User: The target is a HicB family antitoxin from a type II toxin-antitoxin system of Methanothrix, and the binder is a nanobody.

Target: MASQASAIEFLERYPLLEFQVGVRKFLPLVVTSLQVDYDQGLWSVSLPFLDAVGISSDFQEARQRLFEYIDLLWNEYVLCPEEDLGETGRMQRNLLLELFSVS

Starting design: EVQLVESGGGLVQPGGSLRLSCAASGRNSGRKSMAWYRQAPGKGRELVAGISSSGSTKYADSVKGRFTISRDNAKNTLYLQMNSLRPEDTAVYYCAAFPFDIDSEESFFERQVAYWGQGTLVTVSS

The two are predicted to dock like this:
Amino acid sequence: MASQASAIEFLERYPLLEFQVGVRKFLPLVVTSLQVDYDQGLWSVSLPFLDAVGISSDFQEARQRLFEYIDLLWNEYVLCPEEDLGETGRMQRNLLLELFSVS
Amino acid sequence: EVQLVESGGGLVQPGGSLRLSCAASGRNSGRKSMAWYRQAPGKGRELVAGISSSGSTKYADSVKGRFTISRDNAKNTLYLQMNSLRPEDTAVYYCAAFPFDIDSEESFFERQVAYWGQGTLVTVSS
């Protein structure tokens, strides 16, 4: 077994694909990958530009926790009335809208 | 948005008891597991106790048998009953909410907390 994989190989194995949280289905609008790390028995699955991470000893649970956190960001920034957001909040909203179509 | 407001802190003598409350308002989607954390002066913040949306609980070893976490979902309130208090329990206690349930056998990582309260000070001193 190879004892080490490059960071590029690790990232290339984890494309961001469509996912569902509750009733919302998130379709990525860009081609990108998850950042995945494994350390001390724990998986960390993240999208660093959203400052979003899921952590678990189980990889699939770590992924799901990331997705649940993305759903929270959608609620806070996209489903919030735009007039209730400050400048930073509107930038976060715009980023989320560039990344996902949600149905 | 979820807001969390802690109350019930104060000064108590060693061996005494306090009950902390955390009133939650706003959307419930960001409040699956909830927890109490504490931060003693000059120290990092640490988990005290956690509870899932179904009532499954976890405790730090230092508080087992003395503290009880509970929640009243109808009142959107989290509680921490603290008995047999010791000087080392002195800290600011924070209410925290997670957007998913955390199993009682898992770690409650601070980075995954969605909402924090402002904190309430507990001082245990003679």
């Amino acid at each position: 077994m190879a004892s080490q994989a490059s960071a590029i190989e690790f990232l290339e194995r984890y494309p961001l694909l469509e996912f569902q949280v509750g009733v919302r289905k998130f379709l990525p609008l860009v081609v990108t990958s998850l950042q995945v790390d494994y350390d001390q028995g724990l998986w960390s699955v993240s999208l660093p530009f959203l400052d979003a991470v899921g952590i678990s000893s189980d990889f699939q649970e770590a992924r799901q926790r990331l997705f649940e956190y993305i759903d929270l960001l959608w609620n806070e920034y996209v489903l919030c009335p735009e007039e209730d957001l400050g400048e930073t909040g509107r930038m976060q909203r715009n980023l989320l809208l560039e990344l996902f179509s949600v149905s | 948005e979820v807001q969390l407001v802690e109350s019930g802190g104060g000064l108590v003598q060693p061996g005494g008891s306090l009950r902390l409350s955390c009133a939650a308002s706003g959307r419930n989607s960001g409040r699956k597991s909830m927890a109490w954390y504490r931060q003693a002066p000059g120290k990092g913040r640490e988990l005290v106790a956690g509870i899932s949306s179904s009532g499954s609980t976890k405790y730090a070893d230092s508080v087992k048998g003395r503290f009880t976490i509970s929640r009243d979902n109808a009142k959107n309130t989290l509680y921490l009953q603290m008995n047999s208090l010791r000087p080392e329990d002195t800290a600011v206690y924070y209410c925290a909410a997670f957007p998913f349930d955390i199993d009682s056998e898992e770690s409650f990582f601070e980075r995954q907390v969605a909402y924090w309260g402002q904190g309430t000070l507990v001082t245990v001193s003679s």

How does the nanobody sit on the target?

Model: All structures and outcomes here are computed predictions, unverified by measurement. Numbering is sequential along each chain, not by an antibody scheme.

CDR3 makes most of the contacts. Its F109, R111 and Q112 cover the target's hydrophobic strand residues L42, V53 and I55. On the target's helical surface, R65 meets binder F100, D101 and E106, while L72 meets binder A114 and Y115. In CDR1, R27 reaches target N75. This design is the first baseline, and every swap is in the binder.

User: Predict the outcome of F100→Y with F109→L on complex formation.

Model: Complex formation is predicted to be disfavoured. In the baseline, F100 rests against target R65 and E68, and F109 against target L42 and I55. One ring gains a hydroxyl and the other is removed, but with no reliable pose, neither swap can be singled out.

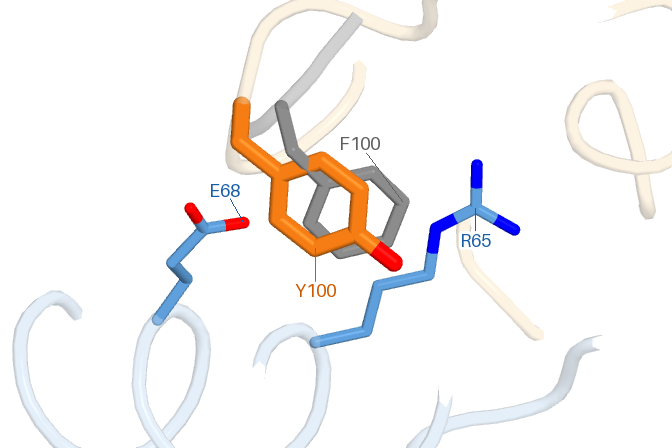
F100→Y overlaid on the baseline pose near target R65 and E68, with the old side chain gray, the new one orange and target residues blue. Only one of the repeated predictions is pictured each time, with dashes for its possible hydrogen bonds; the text follows the consensus of the predictions, so the two can differ.

User: With E106→L and F109→L, does the binder become less sticky?

Model: Yes, it is predicted to be less sticky. E106 forms a salt bridge with target R65, which leucine cannot make. That is a plausible cost, though the ring at 109 goes too and the new contacts are uncertain.

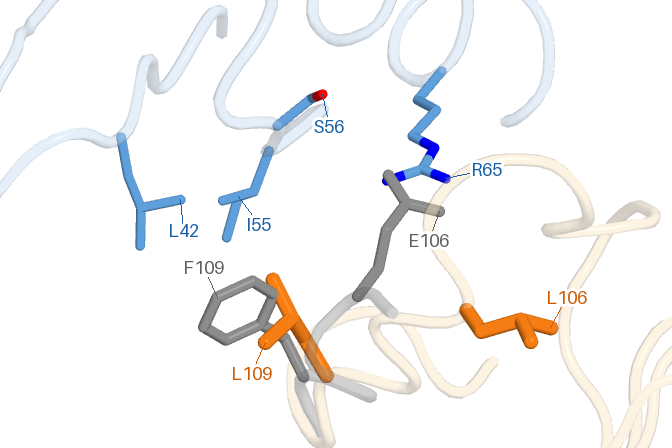
E106→L and F109→L on the baseline pose, near target L42, I55 and R65.

User: Could R27→E, F109→Y and R111→N weaken the interaction?

Model: Yes, they are expected to weaken it. The swaps reverse the charge of a residue that hydrogen-bonds to target N75, add a hydroxyl beside target L42 and I55, and shorten the chain lying on target V53. No dependable pose shows which matters.

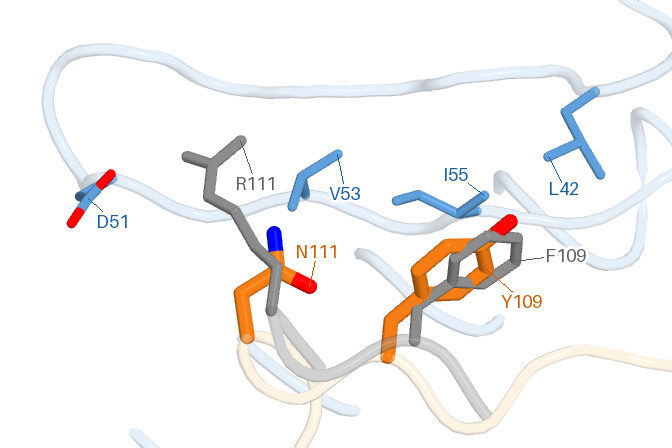
F109→Y and R111→N near target L42, V53 and I55.

User: What do F109→L, Q112→F and V113→L do to complex formation?

Model: It is predicted to be disfavoured. Binder F109 and Q112 both lean on target I55, while V113 grazes target Y69. The bulkier residues at 112 and 113 may fit poorly, but their placement is unresolved.

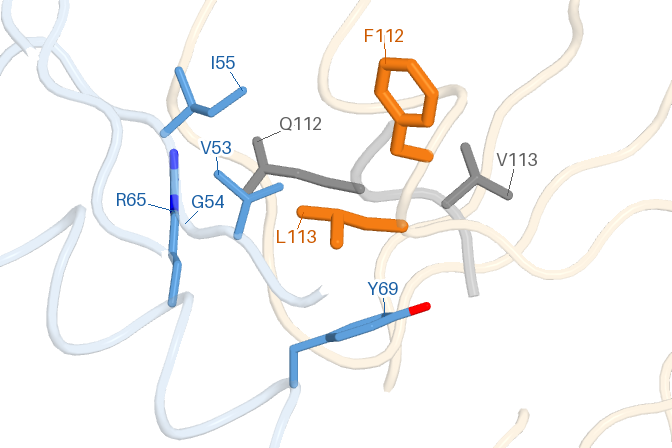
Q112→F and V113→L on the baseline pose, near target I55 and Y69.

User: Is the variant with R27→M, I102→V and E106→D less sticky?

Model: Yes, according to the prediction. Methionine gives up arginine's hydrogen bond to target N75. Aspartate keeps the negative charge but may not reach target R65, which CDR3's I102 only brushes. These are inferences, since the variant has no trustworthy pose.

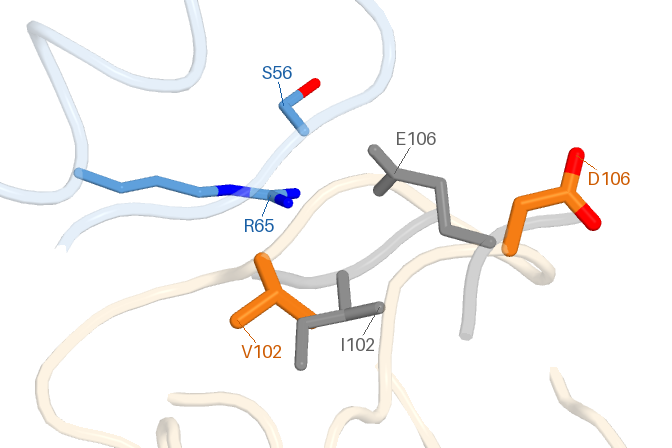
E106→D and I102→V on the baseline pose, near target S56 and R65.

User: Could R27→M with R111→M weaken binding?

Model: Yes, weaker binding is predicted. The arginines contact target N75 and V53, respectively. Methionine keeps a long chain but lacks their charge and hydrogen-bond donors, which may matter at either site. How this variant docks is unclear.

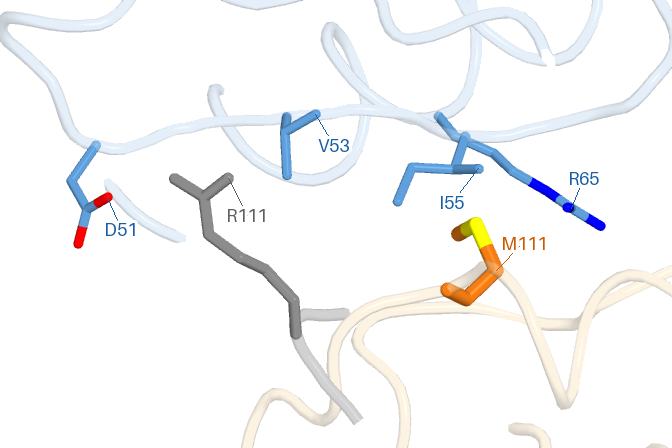
R111→M on the baseline pose, near target D51, V53 and I55.

User: Predict how F100→Y with Q112→A affects complex formation.

Model: It is predicted to be disfavoured. Alanine removes most of the side chain resting on target I55, while tyrosine adds a hydroxyl to the ring beside target R65 and E68. Lost packing could be responsible, but no firm pose confirms it.

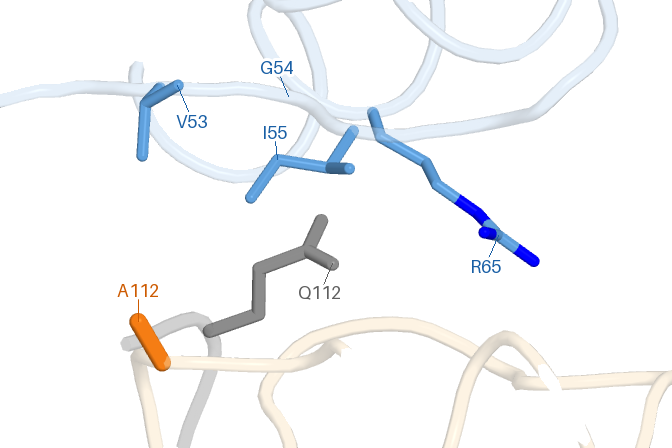
Q112→A on the baseline pose, near target V53, G54 and I55.

User: Do N28→T, S29→A and A114→L make the binder less sticky?

Model: Yes, it is modelled as less sticky. In this baseline, CDR1's N28 and S29 make no lasting contact, whereas A114 sits against target L72. Leucine may crowd the helix there, although the variant cannot be placed reliably.

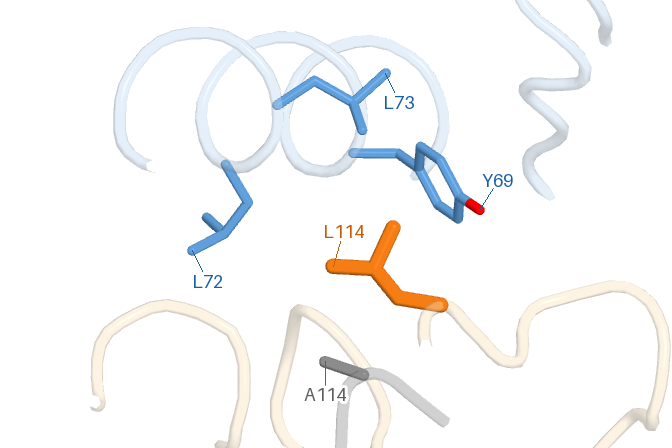
A114→L near target Y69, L72 and L73.

User: Could F100→Y, I102→L and R111→K weaken the interaction?

Model: Unlikely; they are predicted to strengthen it greatly, and this variant becomes the baseline. The pose shifts. Y100 keeps phenylalanine's packing against target R65 and adds a hydrogen bond to the backbone of target V53. K111 lies across target V53 and I55, where arginine packed only against V53. L102 still just brushes target R65, and binder A114 gains contact with target Y69.

Tyrosine seems to link the target's helix and strand. However, the same swap appears in two lower-ranked variants, so the credit belongs to the combination.

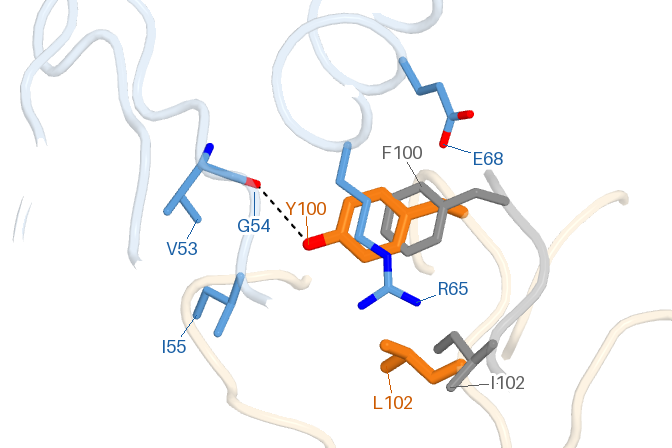
F100→Y and I102→L near target V53, I55 and R65.

User: What is the outcome of N28→T with K111→R for complex formation?

Model: It is predicted to be about unaffected, so neither swap is kept. In the current pose, N28 touches target N75. T28 retains that contact and adds backbone and side-chain hydrogen bonds to target E76. R111 trades packing against target I55 for a hydrogen bond to target S44, and Y100 gains one to the backbone of target I55. Gains and losses may cancel.

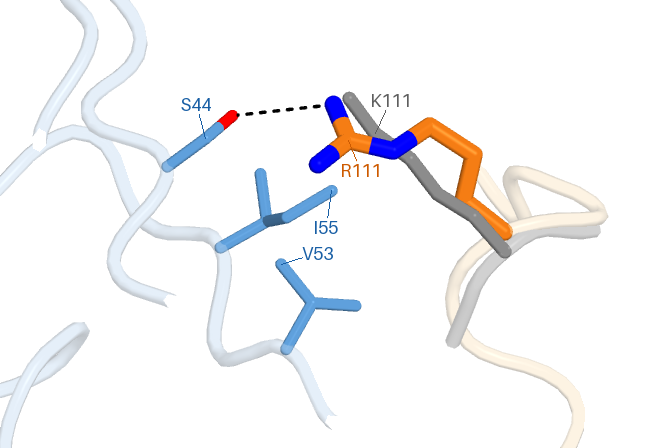
K111→R near target S44, V53 and I55.

User: With Y100→F, F109→W and K111→R, does the binder become less sticky?

Model: Yes, far less sticky in the prediction, with no settled pose. Phenylalanine lacks the hydroxyl for bonding to the backbone of target V53. Tryptophan may also crowd target L42 and I55, and arginine may give up lysine's contact with I55.

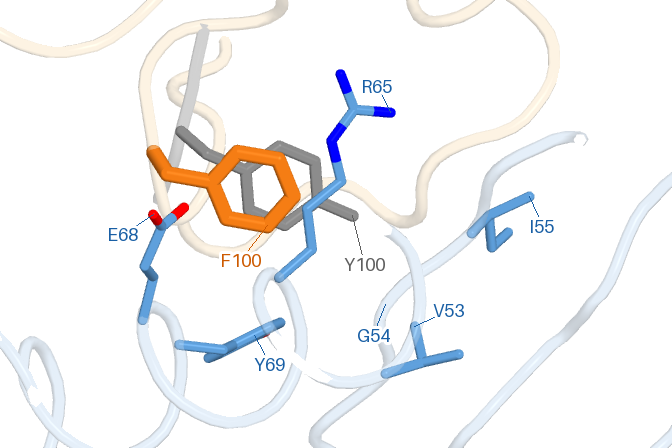
Y100→F on the baseline pose, near target V53, I55 and R65.

User: Could F109→L with K111→R weaken binding?

Model: Yes, a large weakening is predicted. F109 and K111 both press on target I55, so changing them together may loosen the hold on that strand. The new contacts are too uncertain to check this.

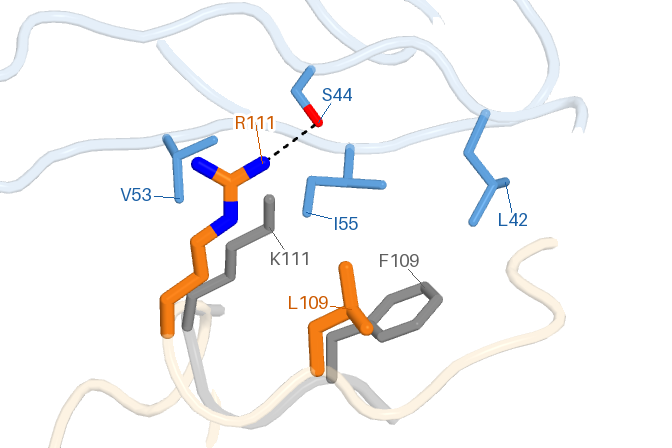
K111→R and F109→L near target L42, S44, V53 and I55.

User: Predict the effect of Y100→L with K111→A on complex formation.

Model: It is predicted to be strongly disfavoured. Leucine cannot reproduce tyrosine's hydrogen bond to target V53, and alanine is probably too short to span target V53 and I55. Either loss could explain why no clear pose emerges.

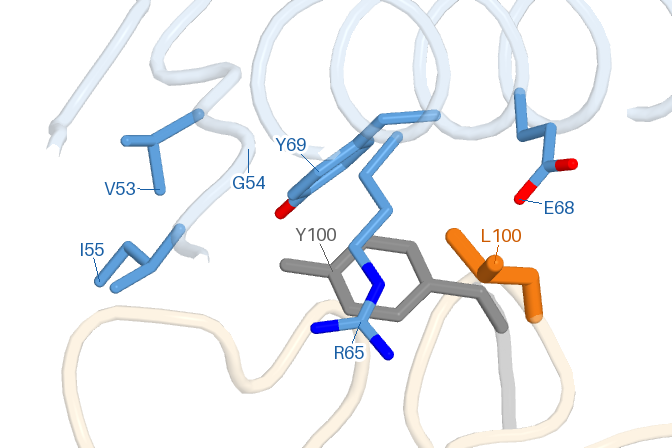
Y100→L on the baseline pose, near target V53, R65 and E68.

User: Is the binder less sticky with Y100→E and F109→I?

Model: Yes, it is expected to be much less sticky. Both rings go, one from target R65 and the other from target L42 and I55. Glutamate might pair with target R65 but could be repelled by neighbouring E68; its position is unresolved.

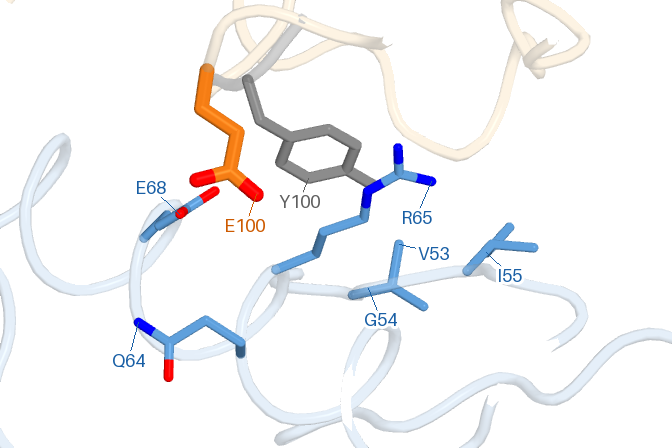
Y100→E on the baseline pose, near target V53, R65 and E68.

User: Could N28→Y, Y100→W and L102→Q weaken the interaction?

Model: Yes, they are predicted to weaken it sharply. Tryptophan may not fit where tyrosine bridges target V53 and R65. The variant also adds bulk by target N75 and polarity by R65, and without a credible pose the cause stays open.

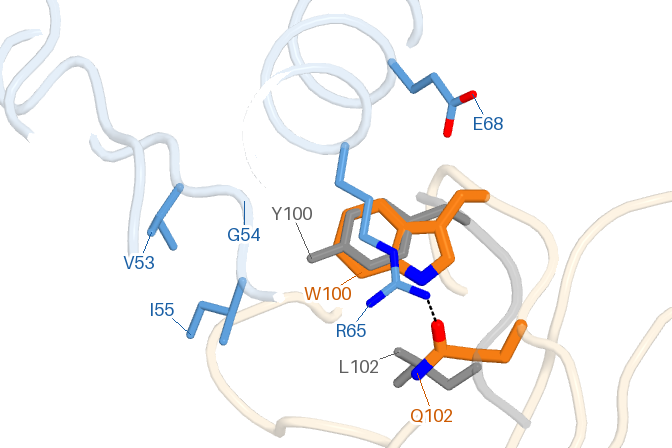
Y100→W and L102→Q near target V53, R65 and E68.

User: How do V113→L and A114→S affect complex formation?

Model: It is predicted to be heavily disfavoured. V113 hydrogen-bonds through its backbone to target Y69, and A114 nestles against the same residue. Extra bulk or polarity may disturb this close fit, though the resulting arrangement is unknown.

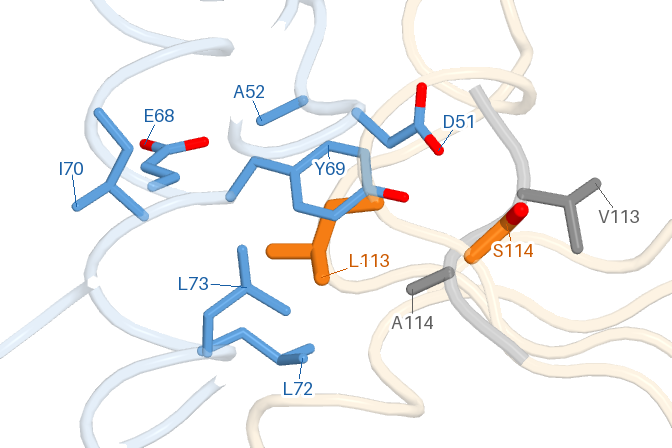
V113→L and A114→S on the baseline pose, near target Y69, L72 and L73.

User: With N28→T and F109→L, does the binder become less sticky?

Model: No, it is predicted to become stickier, and both swaps are kept. Where N28 touches target N75, T28 hydrogen-bonds to target E76 through both backbone and side chain. L109 only skims target L42 and I55, which phenylalanine covers.

Elsewhere, Y100 moves its hydrogen bond from the backbone of target V53 to that of I55, and now contacts target E68. Binder P99 loses contact with target L72, and E106 is no longer near the like-charged target E61. The new bonds and eased repulsion may outweigh the lost packing, but neither swap is tested alone.

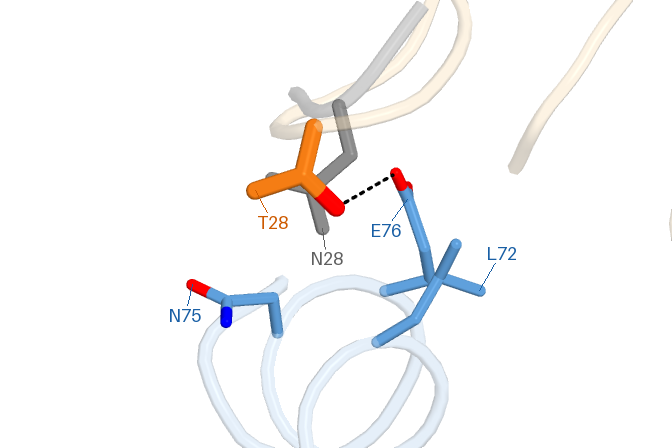
N28→T near target L72, N75 and E76.

User: Which design ranks best overall, and what does this target want from a binder?

Model: The best carries N28→T, F100→Y, I102→L, F109→L and R111→K. It ranks far above the start, with a moderately confident predicted interface.

Final design: EVQLVESGGGLVQPGGSLRLSCAASGRTSGRKSMAWYRQAPGKGRELVAGISSSGSTKYADSVKGRFTISRDNAKNTLYLQMNSLRPEDTAVYYCAAFPYDLDSEESFLEKQVAYWGQGTLVTVSS

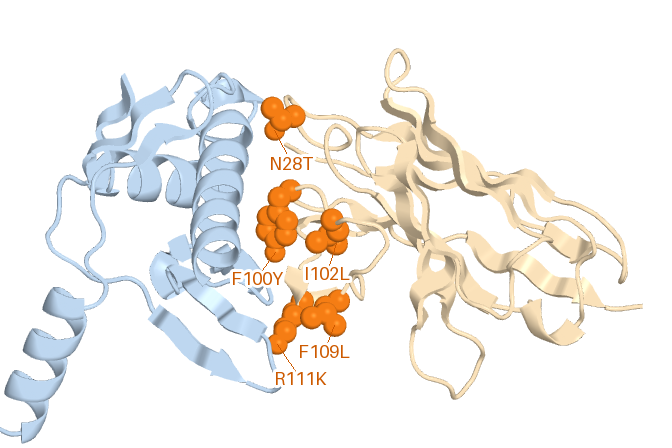
The whole final complex, with the target pale blue, the binder pale orange and side chains that differ from the start as orange spheres.

The predictions favour a CDR3 that spans the target's helix and strand. Tyrosine suits position 100, with its ring against target G54, R65 and E68 and a hydrogen bond to the backbone of target I55. Binder K111 and Q112 lay long side chains on I55, while acidic E106 and the backbone of D101 hold target R65. Compact P99 and A114 fit against target Y69, and aromatic Y115 covers target L72.

In CDR1, they favour hydrogen-bond donors: R27 for the backbone of target N75 and L79, and T28 with the surrounding backbone for target E76.

They disfavour variants that replace Y100, shorten 111 or 112, change R27 or E106, or add bulk or polarity at 113 and 114. Leucine at 109 fares well only alongside T28, Y100, L102 and K111. Because every variant combines swaps, these preferences may depend on the surrounding sequence.